# Shaping a minibinder against a bacterial phosphosugar isomerase

A phenylalanine, its flat, nonpolar ring carried on a helix near the start of the chain, was the landmark of this site on a bacterial phosphosugar isomerase. The target sequence may represent just one domain of the enzyme.

Target: MLAQTEGYAHYDEMVSAFASFESVVRGAQQQVQADARHFAEAWKTEKVIYMMGSGPSFGAAHQESICILLEMQWINSASIHSGEYFHGPFEITETGTPFILLKSSGRTRPLDDRAIRFIERYQGKLQIIDVEKVGIDALHASVREYFCGLLHNCVLDVYNLALATARNHPLTTRRYMWKVEY

Starting binder, 71 residues: SLRLKFLIRKMLINLQYYIKYVEDDDDDDDDDDKEVIKLLAKIIKEGGLDIDYVFEDLDEEILEIIMSFLS

Backbone model:
């Protein structure tokens, strides 16, 4: 079809990526089951968890911070772009400061690496969810970076359920939303 | 389909964060990012997805790019 070649050089790769993405998600979610349970037991008593991510994965970090940690689990949180970490936020880092970093694949991955090295050097408590370790490489290199945030969202579903279970705080728990006027 | 609608909406939301960061990057890849936005908007238009539902969480700058393509 002539339409597939208009305006975007990697149209076929993008279509192929959408077609295979559910299979990639299924594999990733299965792969992380044990790590998610270990994470949940180690993190169930934390009162604050900072979310980090860069580029296309920052939206997933922000959504996790607001919708899952704050709204659903009542754990204090903020979202920090990996590229902004060294422009102020890094000052919060000390032994045990809890970070979940969504490590992307693509142009912003070096920003994630730099933040990881600093957090580890100063003994922050760090959970890395790296899309390159859970199957993003099945997507063509030309388009895979656009799927990082989507894959992070789907992988986080496994971690979120495990954490809610370990905390005995179901993801459906609310005291105000849909219950009072506001 | 509902699954495609969901993936497209999430990708557009994630791209708005990415595009705002790219100004610090001297790379020509931002033309590809805009072309990806145009492709997704075309799929929405041709697929008959509810535009109001898809666009409610998007930044005004991204919406202007999409609306200029759809117009």
């Amino acid at each position: 079809m002539l339409a597939q070649t208009e305006g975007y050089a990697h149209y076929d790769e993008m279509v192929s990526a959408f077609a295979s993405f559910e299979s990639v998600v299924r594999g990733a979610q299965q792969q992380v089951q044990a790590d998610a349970r270990h994470f949940a037991e180690a993190w169930k008593t934390e009162k604050v968890i900072y979310m980090m991510g860069s580029g296309p994965s920052f939206g997933a970090a922000h959504q996790e911070s607001i919708c899952i940690l704050l709204e659903m689990q009542w754990i204090n949180s903020a979202s920090i772009h990996s590229g902004e970490y060294f422009h102020g936020p890094f000052e919060i880092t000390e032994t045990g400061t809890p970070f979940i970093l969504l490590k992307s694949s693509g142009r912003t991955r070096p920003l994630d690496d730099r933040a990881i090295r600093f957090i580890e050097r100063y003994q922050g408590k760090l959970q890395i969810i790296d899309v390159e370790k859970v199957g993003i490489d099945a997507l063509h290199a030309s388009v895979r970076e656009y799927f990082c945030g989507l894959l992070h969202n789907c992988v986080l579903d496994v971690y979120n359920l495990a954490l809610a279970t370990a905390r005995n705080h179901p993801l459906t728990t609310r005291r105000y939303m849909w219950k009072v006027e506001y | 389909s509902l699954r495609l609608k969901f993936l497209i909406r999430k990708m557009l939301i994630n791209l708005q964060y990415y595009i705002k960061y790219v100004e610090d990057d001297d790379d020509d890849d931002d033309d590809d990012d805009k072309e990806v936005i145009k492709l997704l908007a075309k799929i929405i238009k041709e697929g008959g997805l509810d535009i109001d539902y898809v666009f409610e969480d998007l930044d005004e700058e991204i919406l202007e790019i999409i609306m200029s393509f759809l117009s």

All structures and binding outcomes here were computed, and none was backed by an experiment. The starting binder had no reliable modelled position on the target. Each step made one mutation in the best design so far and was judged against that design.

## Step 1: D28E

D28E, when compared with the starting binder, produced about equivalent predicted binding. The mutation lengthened an acidic side chain in the binder's second helix by one methylene group and kept its charge. Glu28 made no consistent contact with the target, so the extra reach apparently found nothing to use. Asp28 stayed.

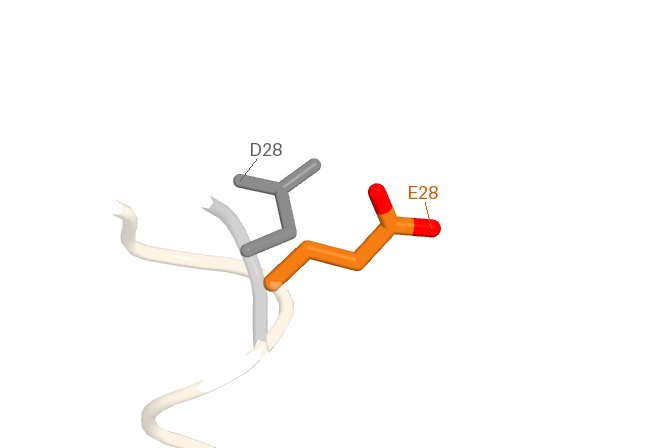
D28E, with the old side chain in gray and the new one in orange; target residues, blue in these close-ups, are too distant to appear here. Dashes in these pictures mark polar contacts in a single prediction; the text counts only contacts that most of the models share.

## Step 2: D33E

According to the prediction, the D33E variant bound the target better than the starting design. With Asp33 the complex had been too uncertain to assign contacts, whereas Glu33, also in the second helix, formed a salt bridge with Arg107 on a target loop. The longer side chain may have brought the negative charge within reach of the arginine, and glutamate also tends to suit helices better than aspartate. D33E was carried forward.

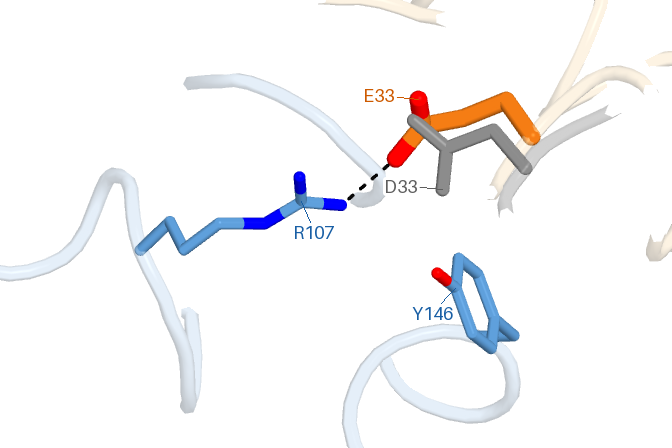
D33E, shown with target Arg107 and Tyr146.

## Step 3: Y17M

Y17M left the predicted affinity about unchanged. Tyr17, in the binder's first helix, had rested against target Phe58, Gly59 and His62, and methionine covered the same residues. Elsewhere, binder Lys10 lost a hydrogen bond to target Gln63, and binder Tyr21 lost its packing against target Gly83. A flexible, nonpolar chain seemed an adequate substitute for the ring here, but it offered no advantage and Tyr17 was retained.

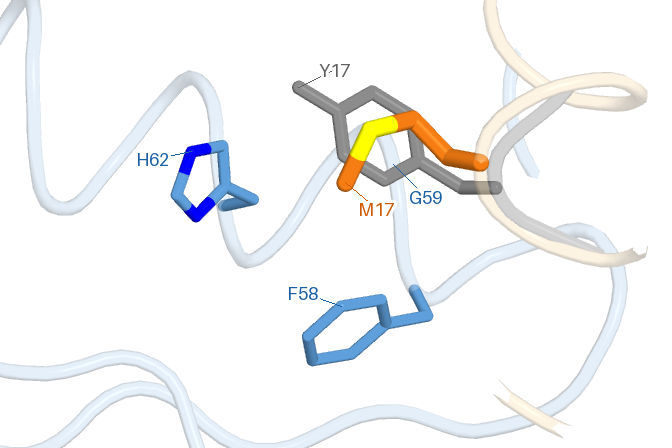
Y17M, shown with target Phe58, Gly59 and His62.

## Step 4: Y21E

The modelled interaction between the target and the Y21E variant suffered. Tyr21, at the end of the first helix, had lain against target His81, Gly83 and Glu84 and formed a hydrogen bond to the Gly83 backbone. With glutamate, the binder could no longer be placed with confidence. Losing the broad ring and bringing a negative charge near target Glu84 could both have contributed. The mutation was dropped.

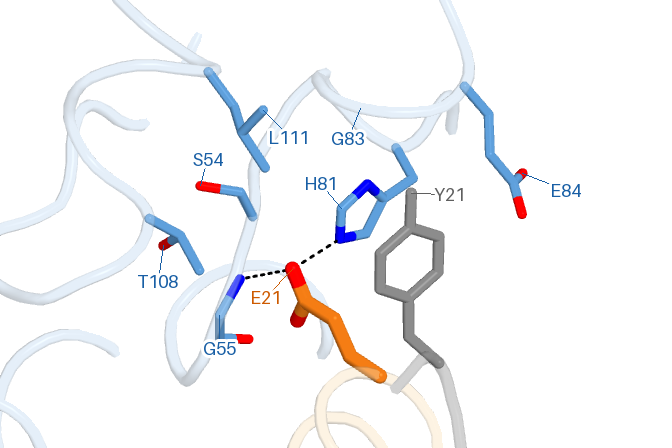
Y21E, shown with nearby target residues including His81, Gly83 and Glu84.

## Step 5: L7A

L7A produced looser predicted binding than the best design so far. Leu7 had extended from the first helix into a hydrophobic patch formed by target Phe18, the landmark ring, together with Phe21 and Leu150. The alanine variant had no dependable binding arrangement. Alanine suits a helix well, so the likelier problem was that its lone methyl group could not fill the space leucine had occupied. Leu7 stayed.

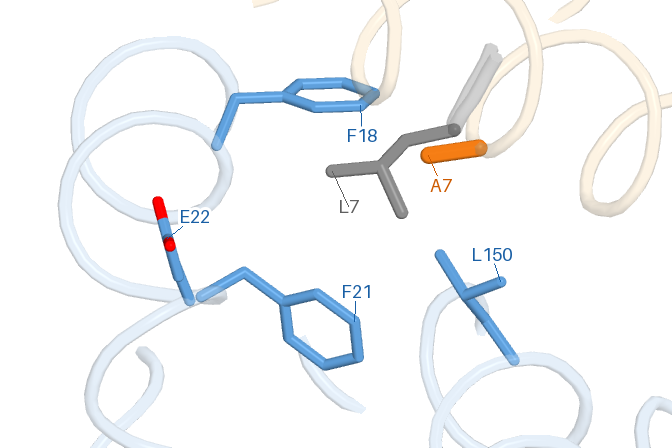
L7A, shown with target Phe18, Phe21, Glu22 and Leu150.

## Step 6: R3F

The R3F variant was predicted to bind the target far worse than the best design so far. Arg3, near the start of the first helix, had formed a salt bridge with target Glu22, and with phenylalanine the binder's placement became uncertain. A neutral ring cannot replace that charge pairing, which suggested that this edge of the hydrophobic patch called for a positive side chain. Arg3 was kept.

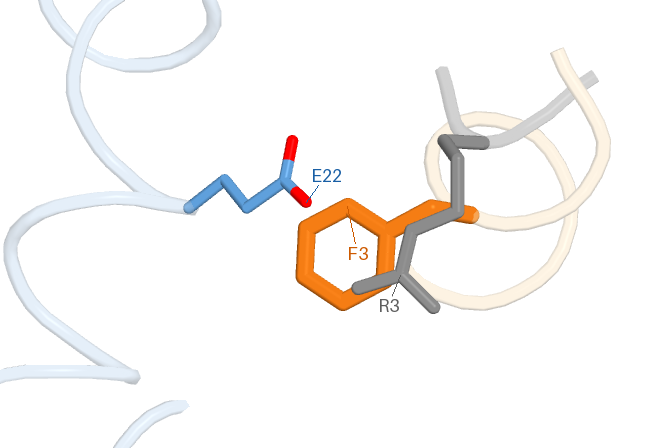
R3F, shown with target Glu22.

## Step 7: N14S

N14S lowered the predicted affinity. Asn14, midway along the first helix, had only grazed target Pro56, Gly59, Ala60, Gly149 and Leu150. Serine made a hydrogen bond to the backbone of target Pro56, and binder Tyr18 gained contact with target Glu145. However, the salt bridge from binder Arg3 to target Glu22 disappeared, as did the packing of binder Lys42 and Ile43 on target Tyr11. The shorter side chain may have shifted the binder, gaining a local bond at the expense of distant contacts. The mutation was not kept.

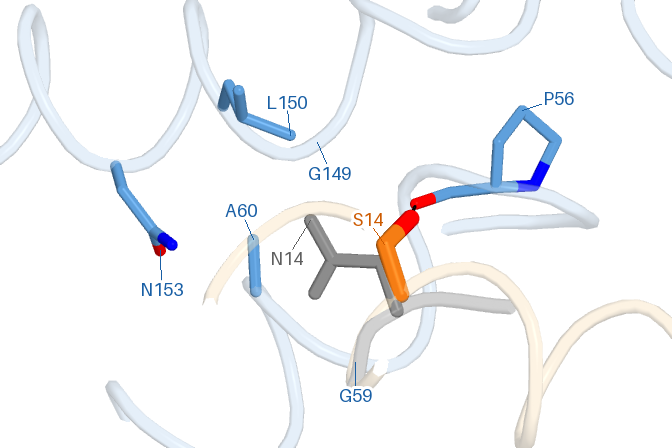
N14S, shown with target Pro56, Gly59, Ala60, Gly149, Leu150 and Asn153.

## Step 8: M11T

The computed interaction between the target and the M11T variant suffered badly. Met11 had reached from the first helix in among target Met14, Phe18, Tyr146, Phe147 and Leu150. With threonine, no trustworthy complex emerged. Methionine is long and flexible enough to follow an irregular nonpolar pocket, while the short, branched threonine probably left it unfilled and presented a hydroxyl group to oily surroundings. Met11 stayed.

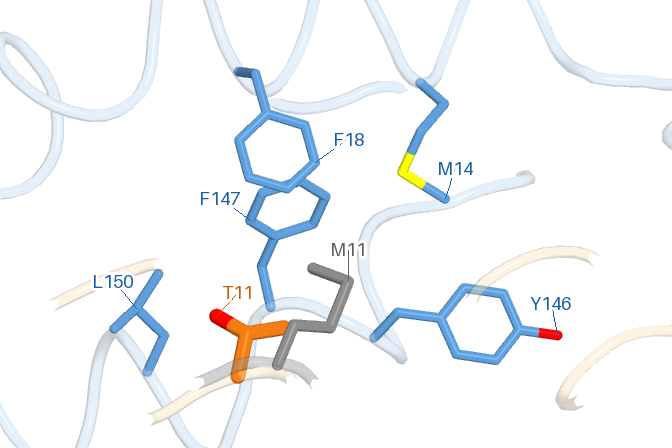
M11T, shown with target Met14, Phe18, Tyr146, Phe147 and Leu150.

## Step 9: L4V

L4V, compared with the best design so far, gave looser predicted binding. Leu4, in the first helix, had leaned on target Phe18, and the valine variant lacked a well-defined position on the target. Valine is still hydrophobic, but it is shorter and branches next to the backbone, which helices tolerate less well. Either reduced reach or a less stable helix could have been responsible. Leu4 was retained.

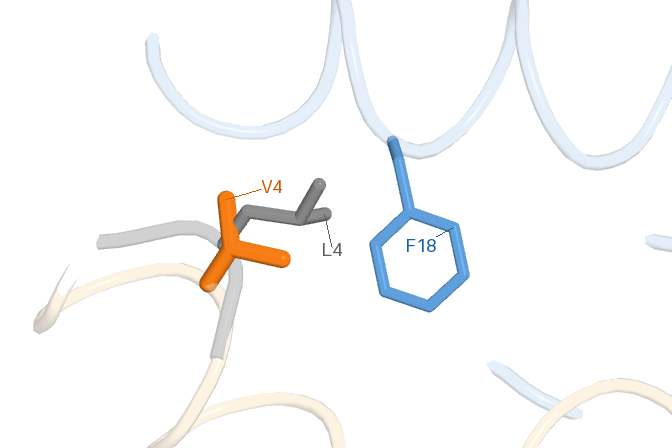
L4V, shown with target Phe18.

## Step 10: K42N

According to the prediction, the K42N variant bound worse than the best design so far. Lys42, in the second helix, had lain against target Tyr11, while asparagine held no lasting contact. Neighboring Ile43 also lost its packing on target Tyr11 and Val15. A new hydrogen bond from binder Glu33 to target Tyr146 and new packing of binder Glu35 on target Tyr8 did not compensate. Lysine's long hydrocarbon stem probably supplied a surface for the ring that asparagine could not. The mutation was dropped.

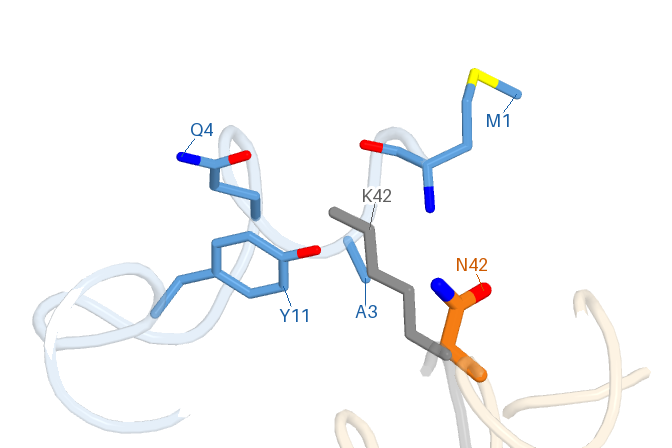
K42N, shown with target Met1, Ala3, Gln4 and Tyr11.

## Step 11: L39Y

L39Y reduced the predicted affinity. Leu39, in the second helix, had nestled against target Tyr8, Tyr11 and Met14. With tyrosine there, the modelled placement of the binder was no longer reliable. Although the surroundings were partly aromatic, the larger, rigid ring and its hydroxyl may not have fitted where leucine did. Leu39 stayed.

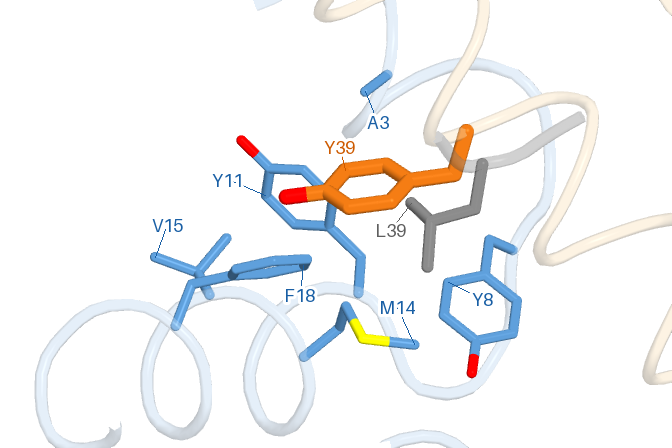
L39Y, shown with nearby target residues including Tyr8, Tyr11 and Met14.

## Step 12: I8Q

The predicted interaction between the target and the I8Q variant weakened. Ile8, one helical turn beyond Leu4, had also covered part of target Phe18. The glutamine variant did not settle into a clear position on the target. A polar amide gives up favorable contact with water when buried against a ring, so it was probably a poor replacement for a wholly nonpolar side chain. Ile8 was kept.

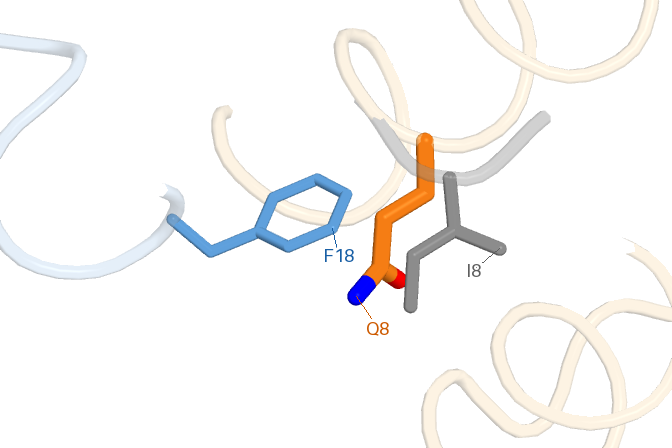
I8Q, shown with target Phe18.

## Step 13: Y18W

Y18W in the binder produced tighter predicted binding than the best design so far. Tyr18, in the first helix, had touched target Gly55, Pro56 and Thr108 and formed a hydrogen bond with target Glu145. Tryptophan stayed against Gly55 and Pro56 and, in place of the Thr108 contact and the hydrogen bond, packed against target Arg107, Glu145 and Tyr146. Binder Tyr21 lost contact with target Gly83. The broader indole ring seemed to cover enough surface to outweigh these losses. Y18W was carried forward with D33E.

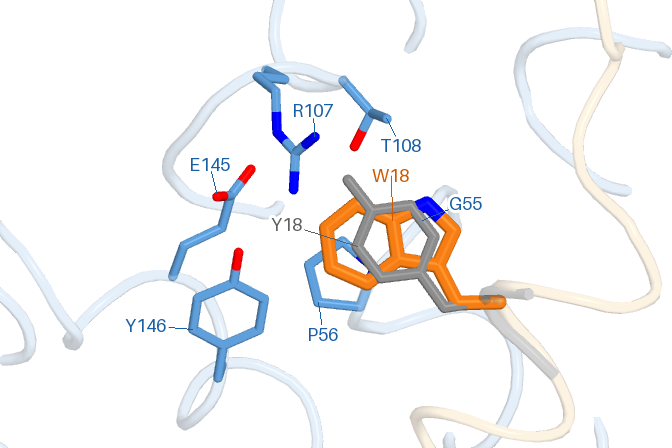
Y18W, shown with target Gly55, Pro56, Arg107, Thr108, Glu145 and Tyr146.

## Step 14: D32Y

The D32Y variant was predicted to bind better than the best design so far. Asp32, in the second helix, had formed a salt bridge with target Arg107. Tyrosine instead packed against target Pro56, Arg107, Glu145 and Tyr146. Binder Asn14 also gained packing on target Gly59 and hydrogen bonds to target Gln63 and Asn153. In exchange, binder Lys10, Leu15 and Trp18 lost contact with target Leu150, Tyr146 and Arg107, respectively. The ring's wider coverage and the new bonds from Asn14 plausibly outweighed the lost charge pair. D32Y was carried forward.

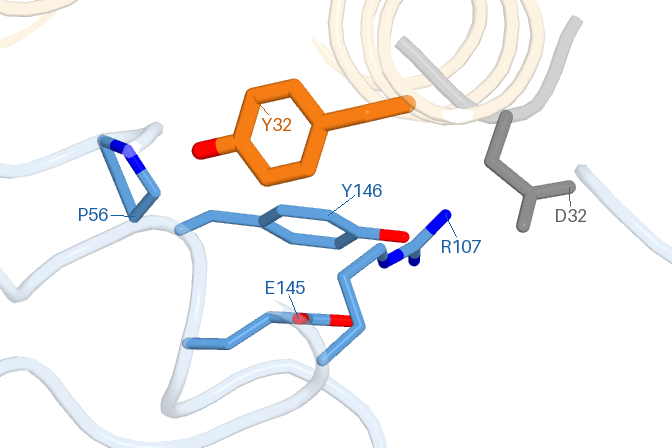
D32Y, shown with target Pro56, Arg107, Glu145 and Tyr146.

## Step 15: V36H

V36H lowered the predicted affinity sharply. Val36, in the second helix, had sat against target Tyr146, and histidine did too, so that contact did not explain the drop. Farther along the helix, binder Leu39 lost contact with target Met14 and binder Ile43 with target Val15. The bulkier, more polar ring may have nudged the helix away. Binder Glu35 also ceased to lie near the like charge of target Glu145, but any relief was insufficient. Val36 stayed.

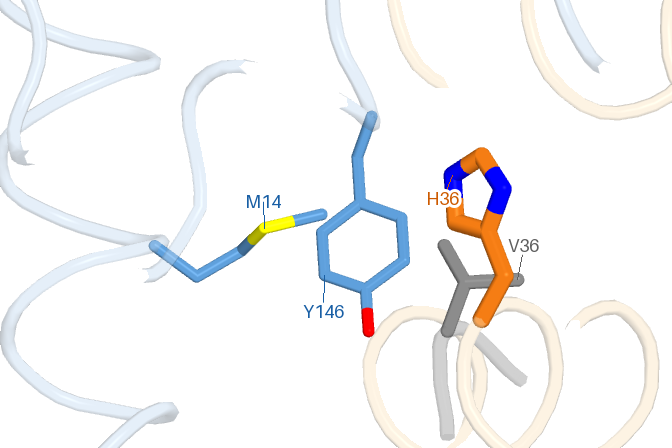
V36H, shown with target Met14 and Tyr146.

## The final design: Y18W/D32Y/D33E

The best design overall carried Y18W/D32Y/D33E. It had a confidently modelled interface and was predicted to bind far better than the starting design.

Final binder: SLRLKFLIRKMLINLQYWIKYVEDDDDDDDDYEKEVIKLLAKIIKEGGLDIDYVFEDLDEEILEIIMSFLS

Contacts had shifted along the way. In the final model, the salt bridge to target Arg107 came from binder Glu35 rather than Glu33, and binder Tyr21 lay against target Phe58 and His62.

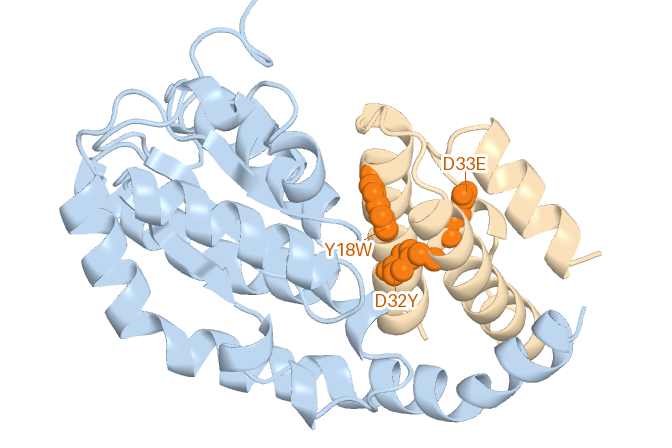
The final complex, with the target in pale blue, the binder in pale orange and the side chains changed by Y18W/D32Y/D33E as orange spheres.

## What this target wants from a binder

The predictions favored well-fitted nonpolar side chains around target Phe18, supplied by binder Leu4, Leu7, Ile8 and Met11. In the second helix, they favored compact Val36 against target Tyr146, and Leu39 and the long stem of Lys42 against target Tyr11. Large aromatic rings were preferred at binder positions 18 and 32, around target Pro56. Binder position 21 did better with tyrosine than glutamate, while position 17 accepted tyrosine or methionine.

Among the binder's polar residues, the models favored Arg3 opposite target Glu22, Asn14 within reach of target Gln63 and Asn153, and glutamate over aspartate at position 33. They argued against shorter or more polar side chains on the hydrophobic face of the first helix, removing the charge at position 3, and placing histidine at 36 or tyrosine at 39.